The starting design is a helical minibinder of 69 residues that rests its first and third helices against the target, a DNA end protector protein (T4 gp02-like).

Target sequence: MDSLKLVKNLIKTKSVEKGQILKPGNLVIFKYNPKDTSVKYDRTPLCLVLRKSKSYTLGINFHWCPIPMRKMLLNAIFRLNKKNIKENKPLDIDWYRIKPMLKKFGFFPIIRLYINSRIYRRAVKIPNENMKQIIETKTETFIGVSAEALYKKALRDSKVSSKSKK

Starting binder: MSEETLKYFMRKRYEEGLELAKGNPELIKKVEKLWEKFKKAKTFEEMLEVFEDLIFLILEAEEEKKKKQ

This is the structural model for those sequences.
Amino acid sequence: MDSLKLVKNLIKTKSVEKGQILKPGNLVIFKYNPKDTSVKYDRTPLCLVLRKSKSYTLGINFHWCPIPMRKMLLNAIFRLNKKNIKENKPLDIDWYRIKPMLKKFGFFPIIRLYINSRIYRRAVKIPNENMKQIIETKTETFIGVSAEALYKKALRDSKVSSKSKK
Amino acid sequence: MSEETLKYFMRKRYEEGLELAKGNPELIKKVEKLWEKFKKAKTFEEMLEVFEDLIFLILEAEEEKKKKQ
């Protein structure tokens, strides 16, 4: 089943023009047409937008995390945003707090850069009240690789040799 | 994230927490309490909750240290 169609049915919402919703603090699911099709990609990223420029969208793709870690990450973000969540406002993305937090969790490799012209024209914004439901739903569309395998590889590439003192 | 990977990062945060807490007995006590709670956790979900608590303890302590400098 098409992941966007699944999400639209679950939360009773419509696809809209991507420029209306690709904004910092929004959780968005979109179809993506990668430039290099020989590299395995998630074709339907579930992306918390961190930054948007004319050409690029930088975000956290929750699909790179197993569901228990998605829950933990979302809870951590909500912990920083209780007022905005209650008022259904965009999450407050304070990069100086988010980046160190992601690094300490080991989530830094899940920050992804998307070429805007390769994001399909219509996408779906996940309302704040539906974020927990949607991140716990399997909506990833990886081709030829698992999210866990990609995460482990990215984590190994970022690791520093450990010398335990305890 | 596997349980093995979680344990690796938890140990790293524990070591970081103790280093940050040098000279602060109350903070050391909090870090040690979370480490004991992690070792006693029975489920992966419980481990994740303690891991998150330790990370926010460290982040808050780092922010307080910066304000005093």

The binder's third helix lays Phe44, Leu48, Phe51, Ile55, Phe56 and Leu59 along a largely nonpolar target surface that includes Pro68, Met72, Ala76, Leu80, Met101 and Phe105. Binder Glu16 and Glu62 form salt bridges with target Lys104, while binder Glu52 and Glu53 pair with target Arg79. Every structure and outcome here is computed, and none is measured in an experiment. Each mutant is made from, and compared with, the best design so far, called the baseline. Edits are always to the binder.

Alanine in place of Leu48 is predicted to stabilize the complex greatly. On the third helix, leucine lies against target Pro68 and Met72. Alanine touches only Met72, and binder Phe56 gains a contact with target Phe105. Removing bulk may let the helix settle more comfortably onto the target. This mutant becomes the baseline.

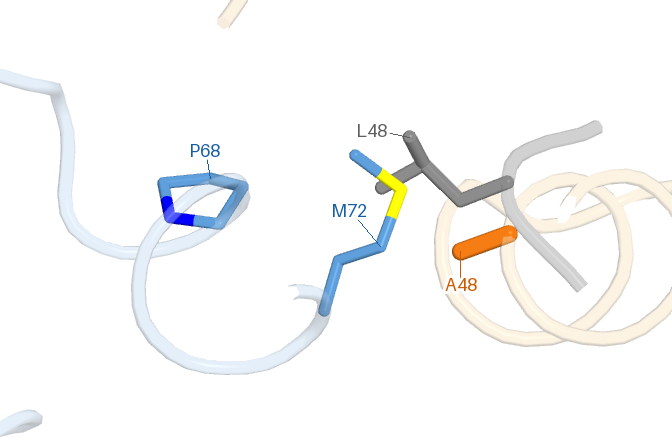
Alanine (orange) in place of Leu48 (gray), with target Pro68 and Met72 in blue. Dashes in these pictures mark polar contacts in a single prediction; the text goes by what most predictions agree on, which may be fewer bonds.

Glutamine in place of Ala48, with phenylalanine in place of Ile55, gives a far poorer predicted binder. In the baseline, Ala48 meets target Met72, and Ile55 sits against target Lys104 and Phe105. The mutant cannot be placed reliably on the target. Both edits enlarge side chains on the binding face, so crowding at either is plausible.

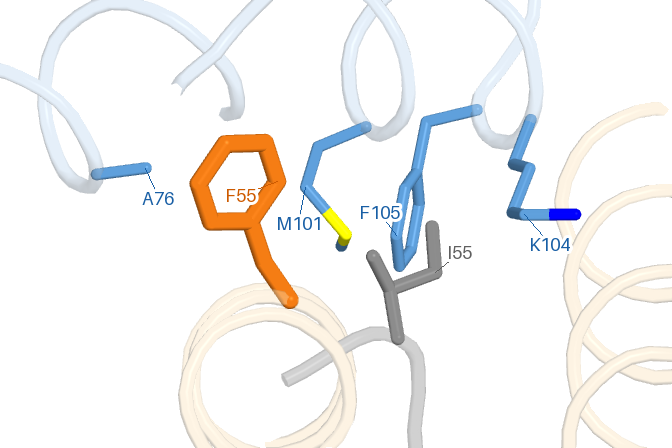
Phenylalanine in place of Ile55, with target Ala76, Met101, Lys104 and Phe105.

With isoleucine in place of Met1 and threonine in place of Glu16, predicted binding is much weaker. Met1 touches target Met69 in the baseline, and Glu16 pairs with target Lys104. The new contacts are uncertain. Short, neutral threonine cannot supply that salt bridge, though its effect cannot be separated from the terminal edit.

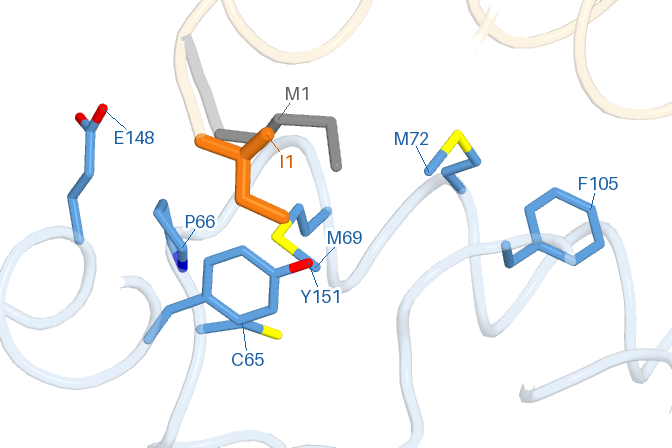
Isoleucine in place of Met1, overlaid on the baseline pose, with target Met69, Glu148 and Tyr151 among its neighbours.

Valine in place of Ile55 and lysine in place of Phe56 are together predicted to be severely damaging. Phe56 spans target Ala76, Arg79, Leu80, Met101 and Phe105, next to the contacts of Ile55. No dependable arrangement emerges for the mutant. Valine offers less nonpolar surface, and lysine brings a positive charge to a greasy patch beside an arginine, so both could contribute.

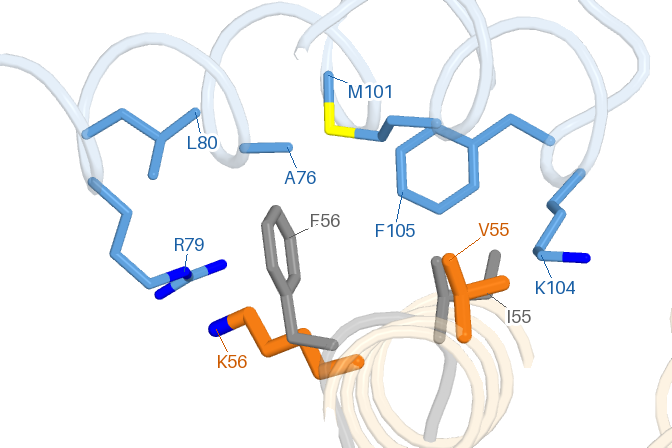
Lysine in place of Phe56 and valine in place of Ile55, with target Ala76, Arg79, Leu80, Met101, Lys104 and Phe105.

Predicted affinity is far lower with phenylalanine in place of Leu6 and glutamine in place of Arg13. On the first helix, Leu6 only grazes target Met72, whereas Arg13 lies along target Lys104 and hydrogen bonds to its backbone. How the mutant docks is unclear. Glutamine may be too short to keep that bond, or the new ring may fit poorly.

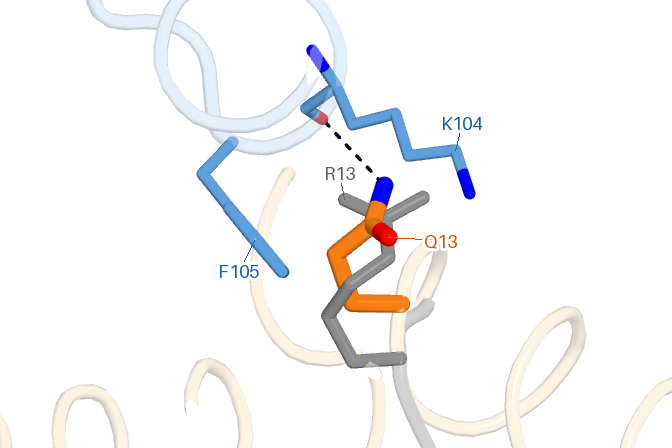
Glutamine in place of Arg13, with target Lys104 and Phe105.

Methionine in place of Leu6, with leucine in place of both Phe9 and Arg13, is predicted to destabilize the complex greatly. The binder shifts. Position 9 leaves target Gly106 and Leu155 for Leu113 and Ile115, position 13 leaves target Lys104 for Tyr56 and Leu113, and Met6 finds no lasting partner. The third helix also loses contacts with target Met101, Lys104 and Phe105. Leucine's side chain cannot hydrogen bond, which may be one reason the original register is lost.

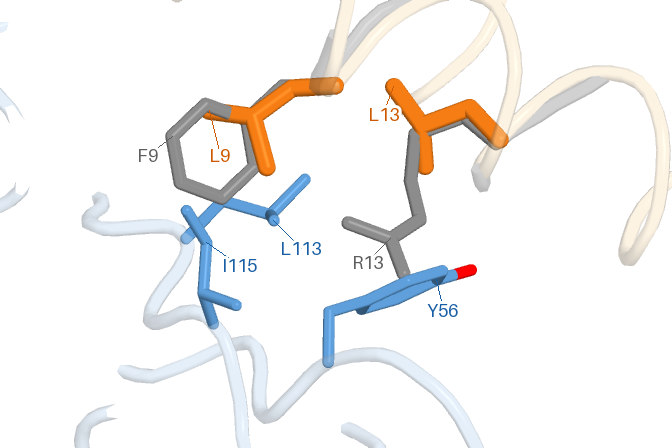
Leucine in place of Phe9 and Arg13, with the old binder overlaid on the new pose near target Tyr56, Leu113 and Ile115.

The mutant with glutamine in place of Phe9 and aspartate in place of Glu62 is a much poorer predicted binder. It gives up the ring that covers target Gly106 and Leu155 and shortens the acid that reaches target Lys104. With no trustworthy model of the new contacts, either loss could explain the result.

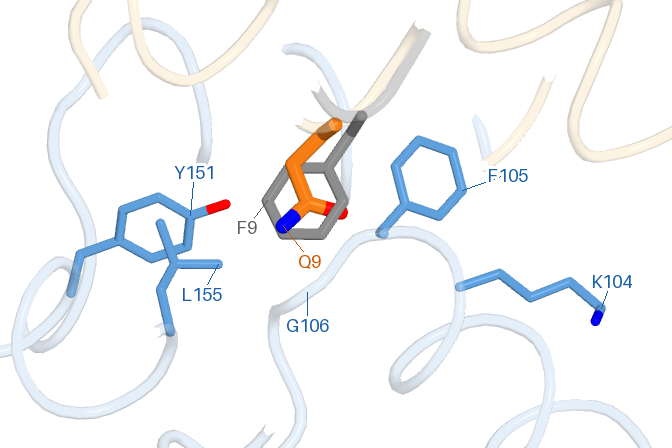
Glutamine in place of Phe9, with target Lys104, Phe105, Gly106, Tyr151 and Leu155.

Methionine in place of Phe51 makes predicted binding weaker. Both side chains contact target Met72 and Phe105, so the list of partners does not explain the difference. A flat, rigid ring may fill the space between them better than a flexible chain does. The baseline keeps Phe51.

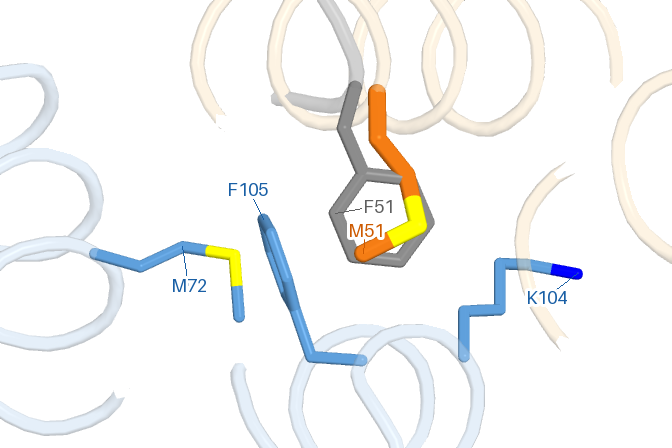
Methionine in place of Phe51, with target Met72, Lys104 and Phe105.

Isoleucine in place of Thr5 and tyrosine in place of Phe9 are together predicted to be advantageous. Threonine only brushes target Tyr151, while isoleucine nestles against both that residue and target Met69. Tyr9 keeps target Gly106 but loses Leu155, and binder Phe56 loses target Ala76. Added nonpolar packing at position 5 is a plausible source of the gain, though neither edit is tested alone. Both join Ala48 in the baseline.

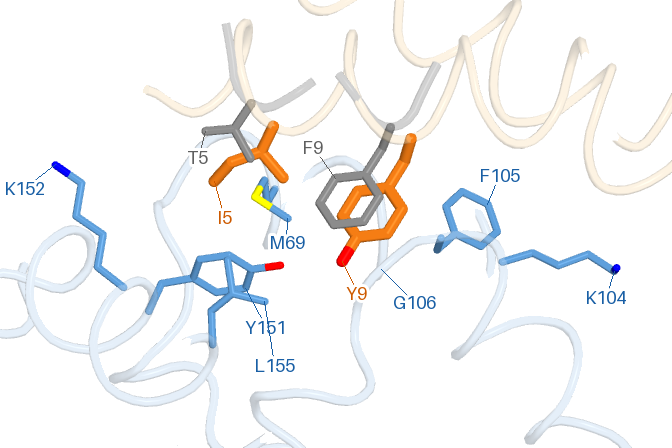
Tyrosine in place of Phe9 and isoleucine in place of Thr5, with target residues including Met69, Gly106, Tyr151 and Leu155.

With histidine in place of Phe51, methionine in place of Glu52 and glutamate in place of Asp53, predicted affinity is much lower. The binder changes position. His51 retains target Phe105 but loses Met72. Met52 also keeps target Phe105, but both salt bridges to target Arg79 disappear, with Glu53 barely reaching it. The more polar ring, the lost charge pairs or both could be responsible.

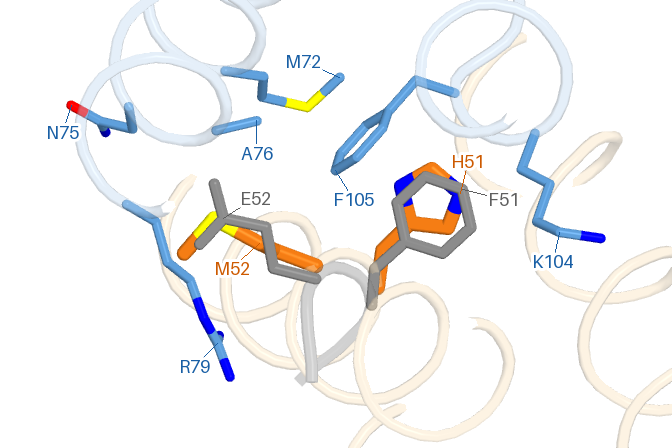
Methionine in place of Glu52 and histidine in place of Phe51, with target residues including Met72, Ala76, Arg79 and Phe105.

Isoleucine in place of Arg13, alanine in place of Glu16 and tryptophan in place of Glu62 are predicted to destabilize the complex severely. All three original residues engage target Lys104, through one backbone hydrogen bond and two salt bridges. The mutant's position is unresolved, but none of its new side chains can offset the lysine's charge, which probably contributes.

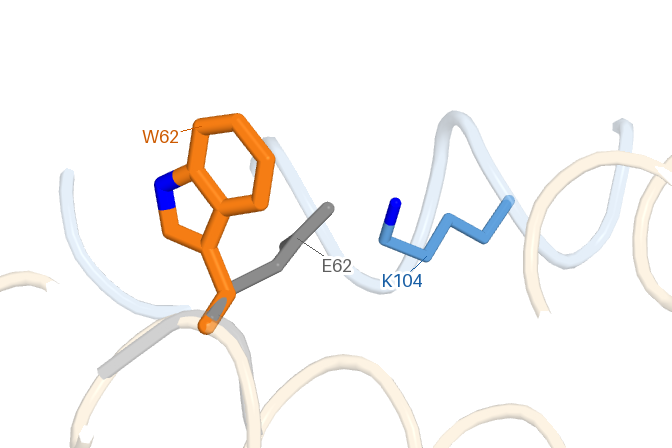
Tryptophan in place of Glu62, overlaid on the baseline pose beside target Lys104.

Lysine in place of Arg13, proline in place of Leu59 and tyrosine in place of Glu62 yield a far poorer predicted binder. Leu59 normally rests on target Met101 and Lys104, and the other two positions make polar contacts with that same lysine. No convincing docking is found. Proline may distort the third helix, since it cannot donate a backbone hydrogen bond, and tyrosine removes a negative charge.

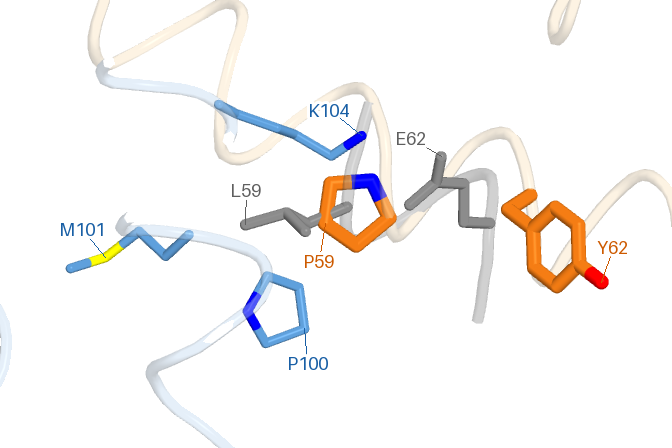
Proline in place of Leu59 and tyrosine in place of Glu62, overlaid on the baseline pose with target Pro100, Met101 and Lys104.

Proline in place of Ile5, tryptophan in place of Phe51 and glutamine in place of Glu62 leave predicted binding much weaker. The baseline residues contact target Met69 and Tyr151, Met72 and Phe105, and Lys104, respectively. The mutant's own contacts cannot be read with confidence. A disturbed first helix, an oversized ring and a lost salt bridge are all possible causes.

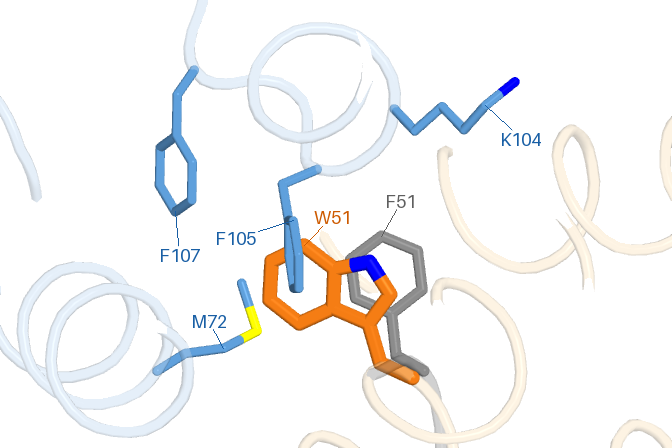
Tryptophan in place of Phe51, overlaid on the baseline pose with target Met72, Lys104, Phe105 and Phe107.

Phenylalanine in place of Tyr9, alanine in place of Gly17 and leucine in place of Ala48 are predicted to be highly damaging. Yet contacts grow: Phe9 regains target Leu155, Leu48 regains target Pro68, Ile5 adds target Lys152 and Leu155, and Phe56 recovers target Ala76. Position 17 has no consistent target contact in either form. The contacts do not explain the loss, but leucine's earlier disadvantage at position 48 makes it a likely contributor.

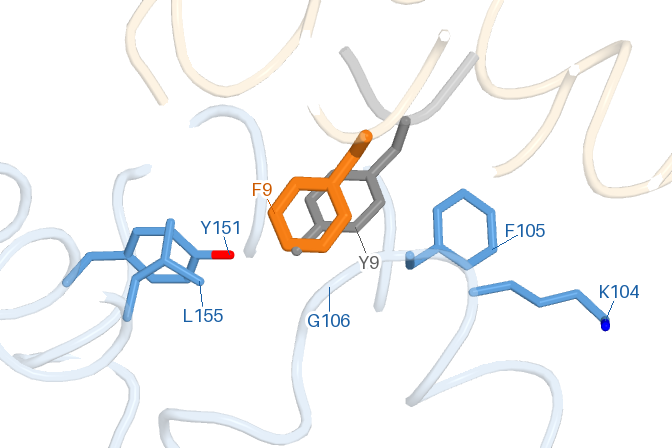
Phenylalanine in place of Tyr9, with target Lys104, Phe105, Gly106, Tyr151 and Leu155.

For tryptophan in place of Arg13, lysine in place of Glu16 and leucine in place of Ala48, predicted affinity is far lower. The baseline holds target Lys104 with the first two positions and touches target Met72 with the third. The mutant has no well-defined placement. Lys16 could repel the lysine that glutamate attracts, and the other two edits add bulk that may not fit.

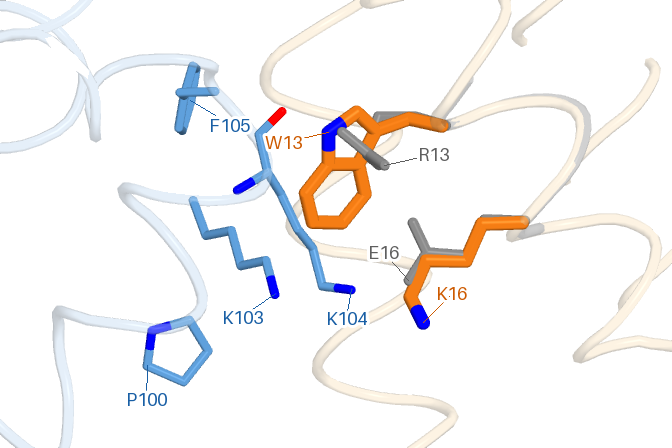
Tryptophan in place of Arg13 and lysine in place of Glu16, overlaid on the baseline pose with target Pro100, Lys103, Lys104 and Phe105.

Valine in place of Leu6, methionine in place of Glu52 and glutamate in place of Asp53 give a better predicted binder. Val6 sits against target Met72, which leucine only skims, and Met52 covers target Ala76 as well as Phe105. Both salt bridges to target Arg79 are lost, so nonpolar packing seems to outweigh them. The same edits at positions 52 and 53 fare badly alongside His51, which casts suspicion on that histidine, although Val6 also differs between the two mutants. All three edits enter the baseline.

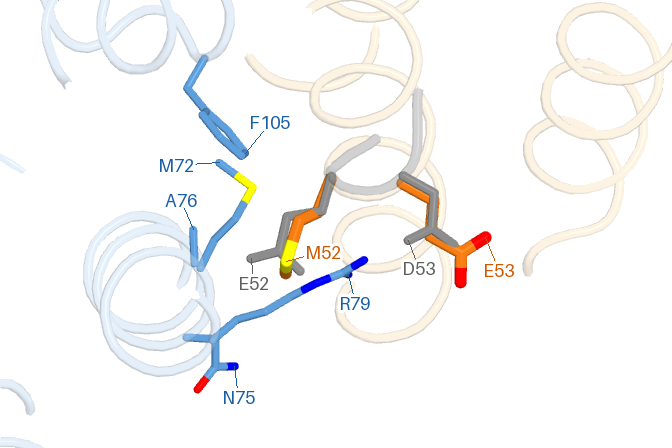
Methionine in place of Glu52 and glutamate in place of Asp53, with target Met72, Asn75, Ala76, Arg79 and Phe105.

Asparagine in place of Met1 is predicted to be tolerated, with essentially no change. Methionine here lies against target Glu148, Tyr151 and Lys152. Asparagine hardly reaches Glu148, while binder Tyr9 gains a hydrogen bond to target Tyr151. That bond may compensate, or the chain end may simply matter little. The baseline keeps Met1.

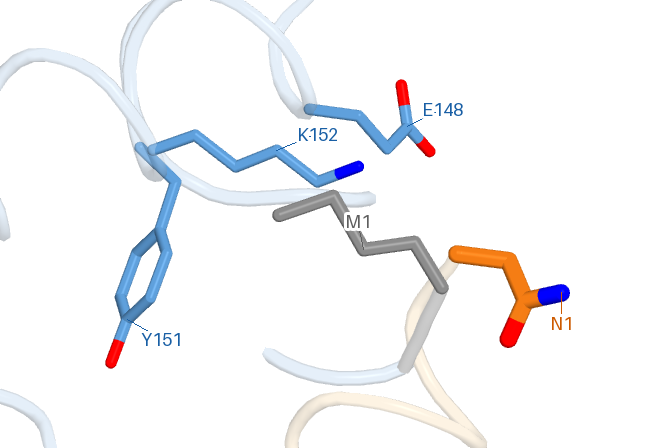
Asparagine in place of Met1, with target Glu148, Tyr151 and Lys152.

Aspartate in place of Glu62 is predicted to destabilize the complex greatly. Glutamate forms a salt bridge with target Lys104, whereas the mutant cannot be docked with any certainty. Aspartate has the same charge but is one methylene shorter, suggesting that reach matters, although its lower preference for helices could also contribute. This edit may be enough to explain the earlier loss when it is paired with Gln9.

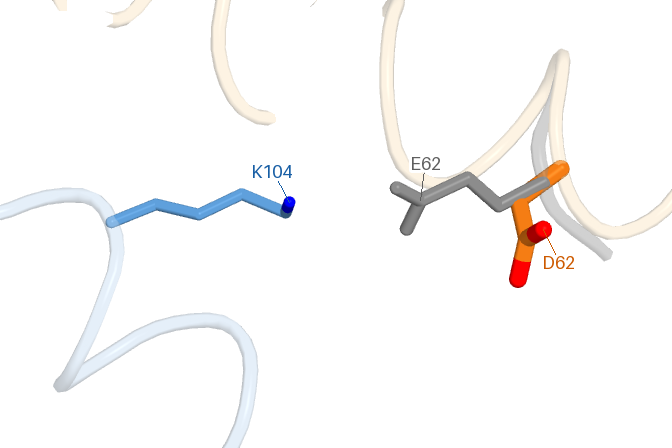
Aspartate in place of Glu62, overlaid on the baseline pose beside target Lys104.

The best design overall carries Ile5, Val6, Tyr9, Ala48, Met52 and Glu53. It is a far better predicted binder than the starting design, and its interface is modelled with confidence.

Final binder: MSEEIVKYYMRKRYEEGLELAKGNPELIKKVEKLWEKFKKAKTFEEMAEVFMELIFLILEAEEEKKKKQ

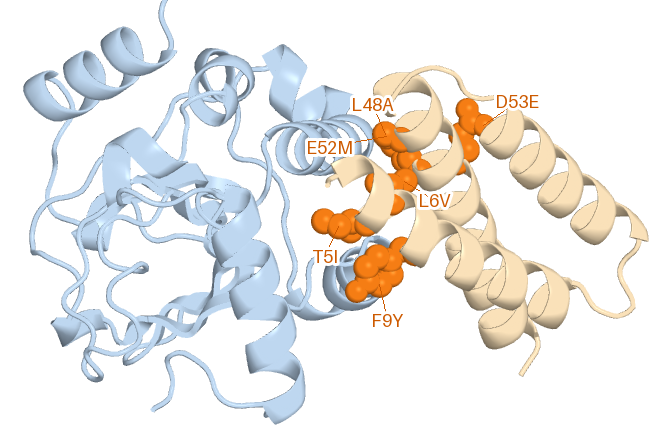
The whole final complex, with the target in pale blue, the binder in pale orange and the side chains that differ from the start as orange spheres.

Against this target, the predictions favor a nonpolar third-helix face with carefully sized side chains. Single edits support a small alanine over leucine at position 48, next to target Met72, and phenylalanine over methionine at position 51, against target Met72 and Phe105. Binder Met52, Ile55, Phe56 and Leu59 extend this face across target Ala76, Leu80, Met101 and Phe105. On the first helix, the favored design has branched nonpolar residues at positions 5 and 6 and an aromatic ring at 9. Evidence for these other positions comes only from combined edits.

The predictions also favor surrounding target Lys104, with binder Arg13 bonded to its backbone and Glu16 and Glu62 paired with its charge. The need for a full-length glutamate at position 62 is the clearest of these. Salt bridges to target Arg79 and the packing of binder Met1 appear dispensable. The changes to avoid are bulk at position 48, shortening or removing the polar partners of target Lys104 and, more tentatively, polar side chains at positions 51 and 56 or proline within either contacting helix.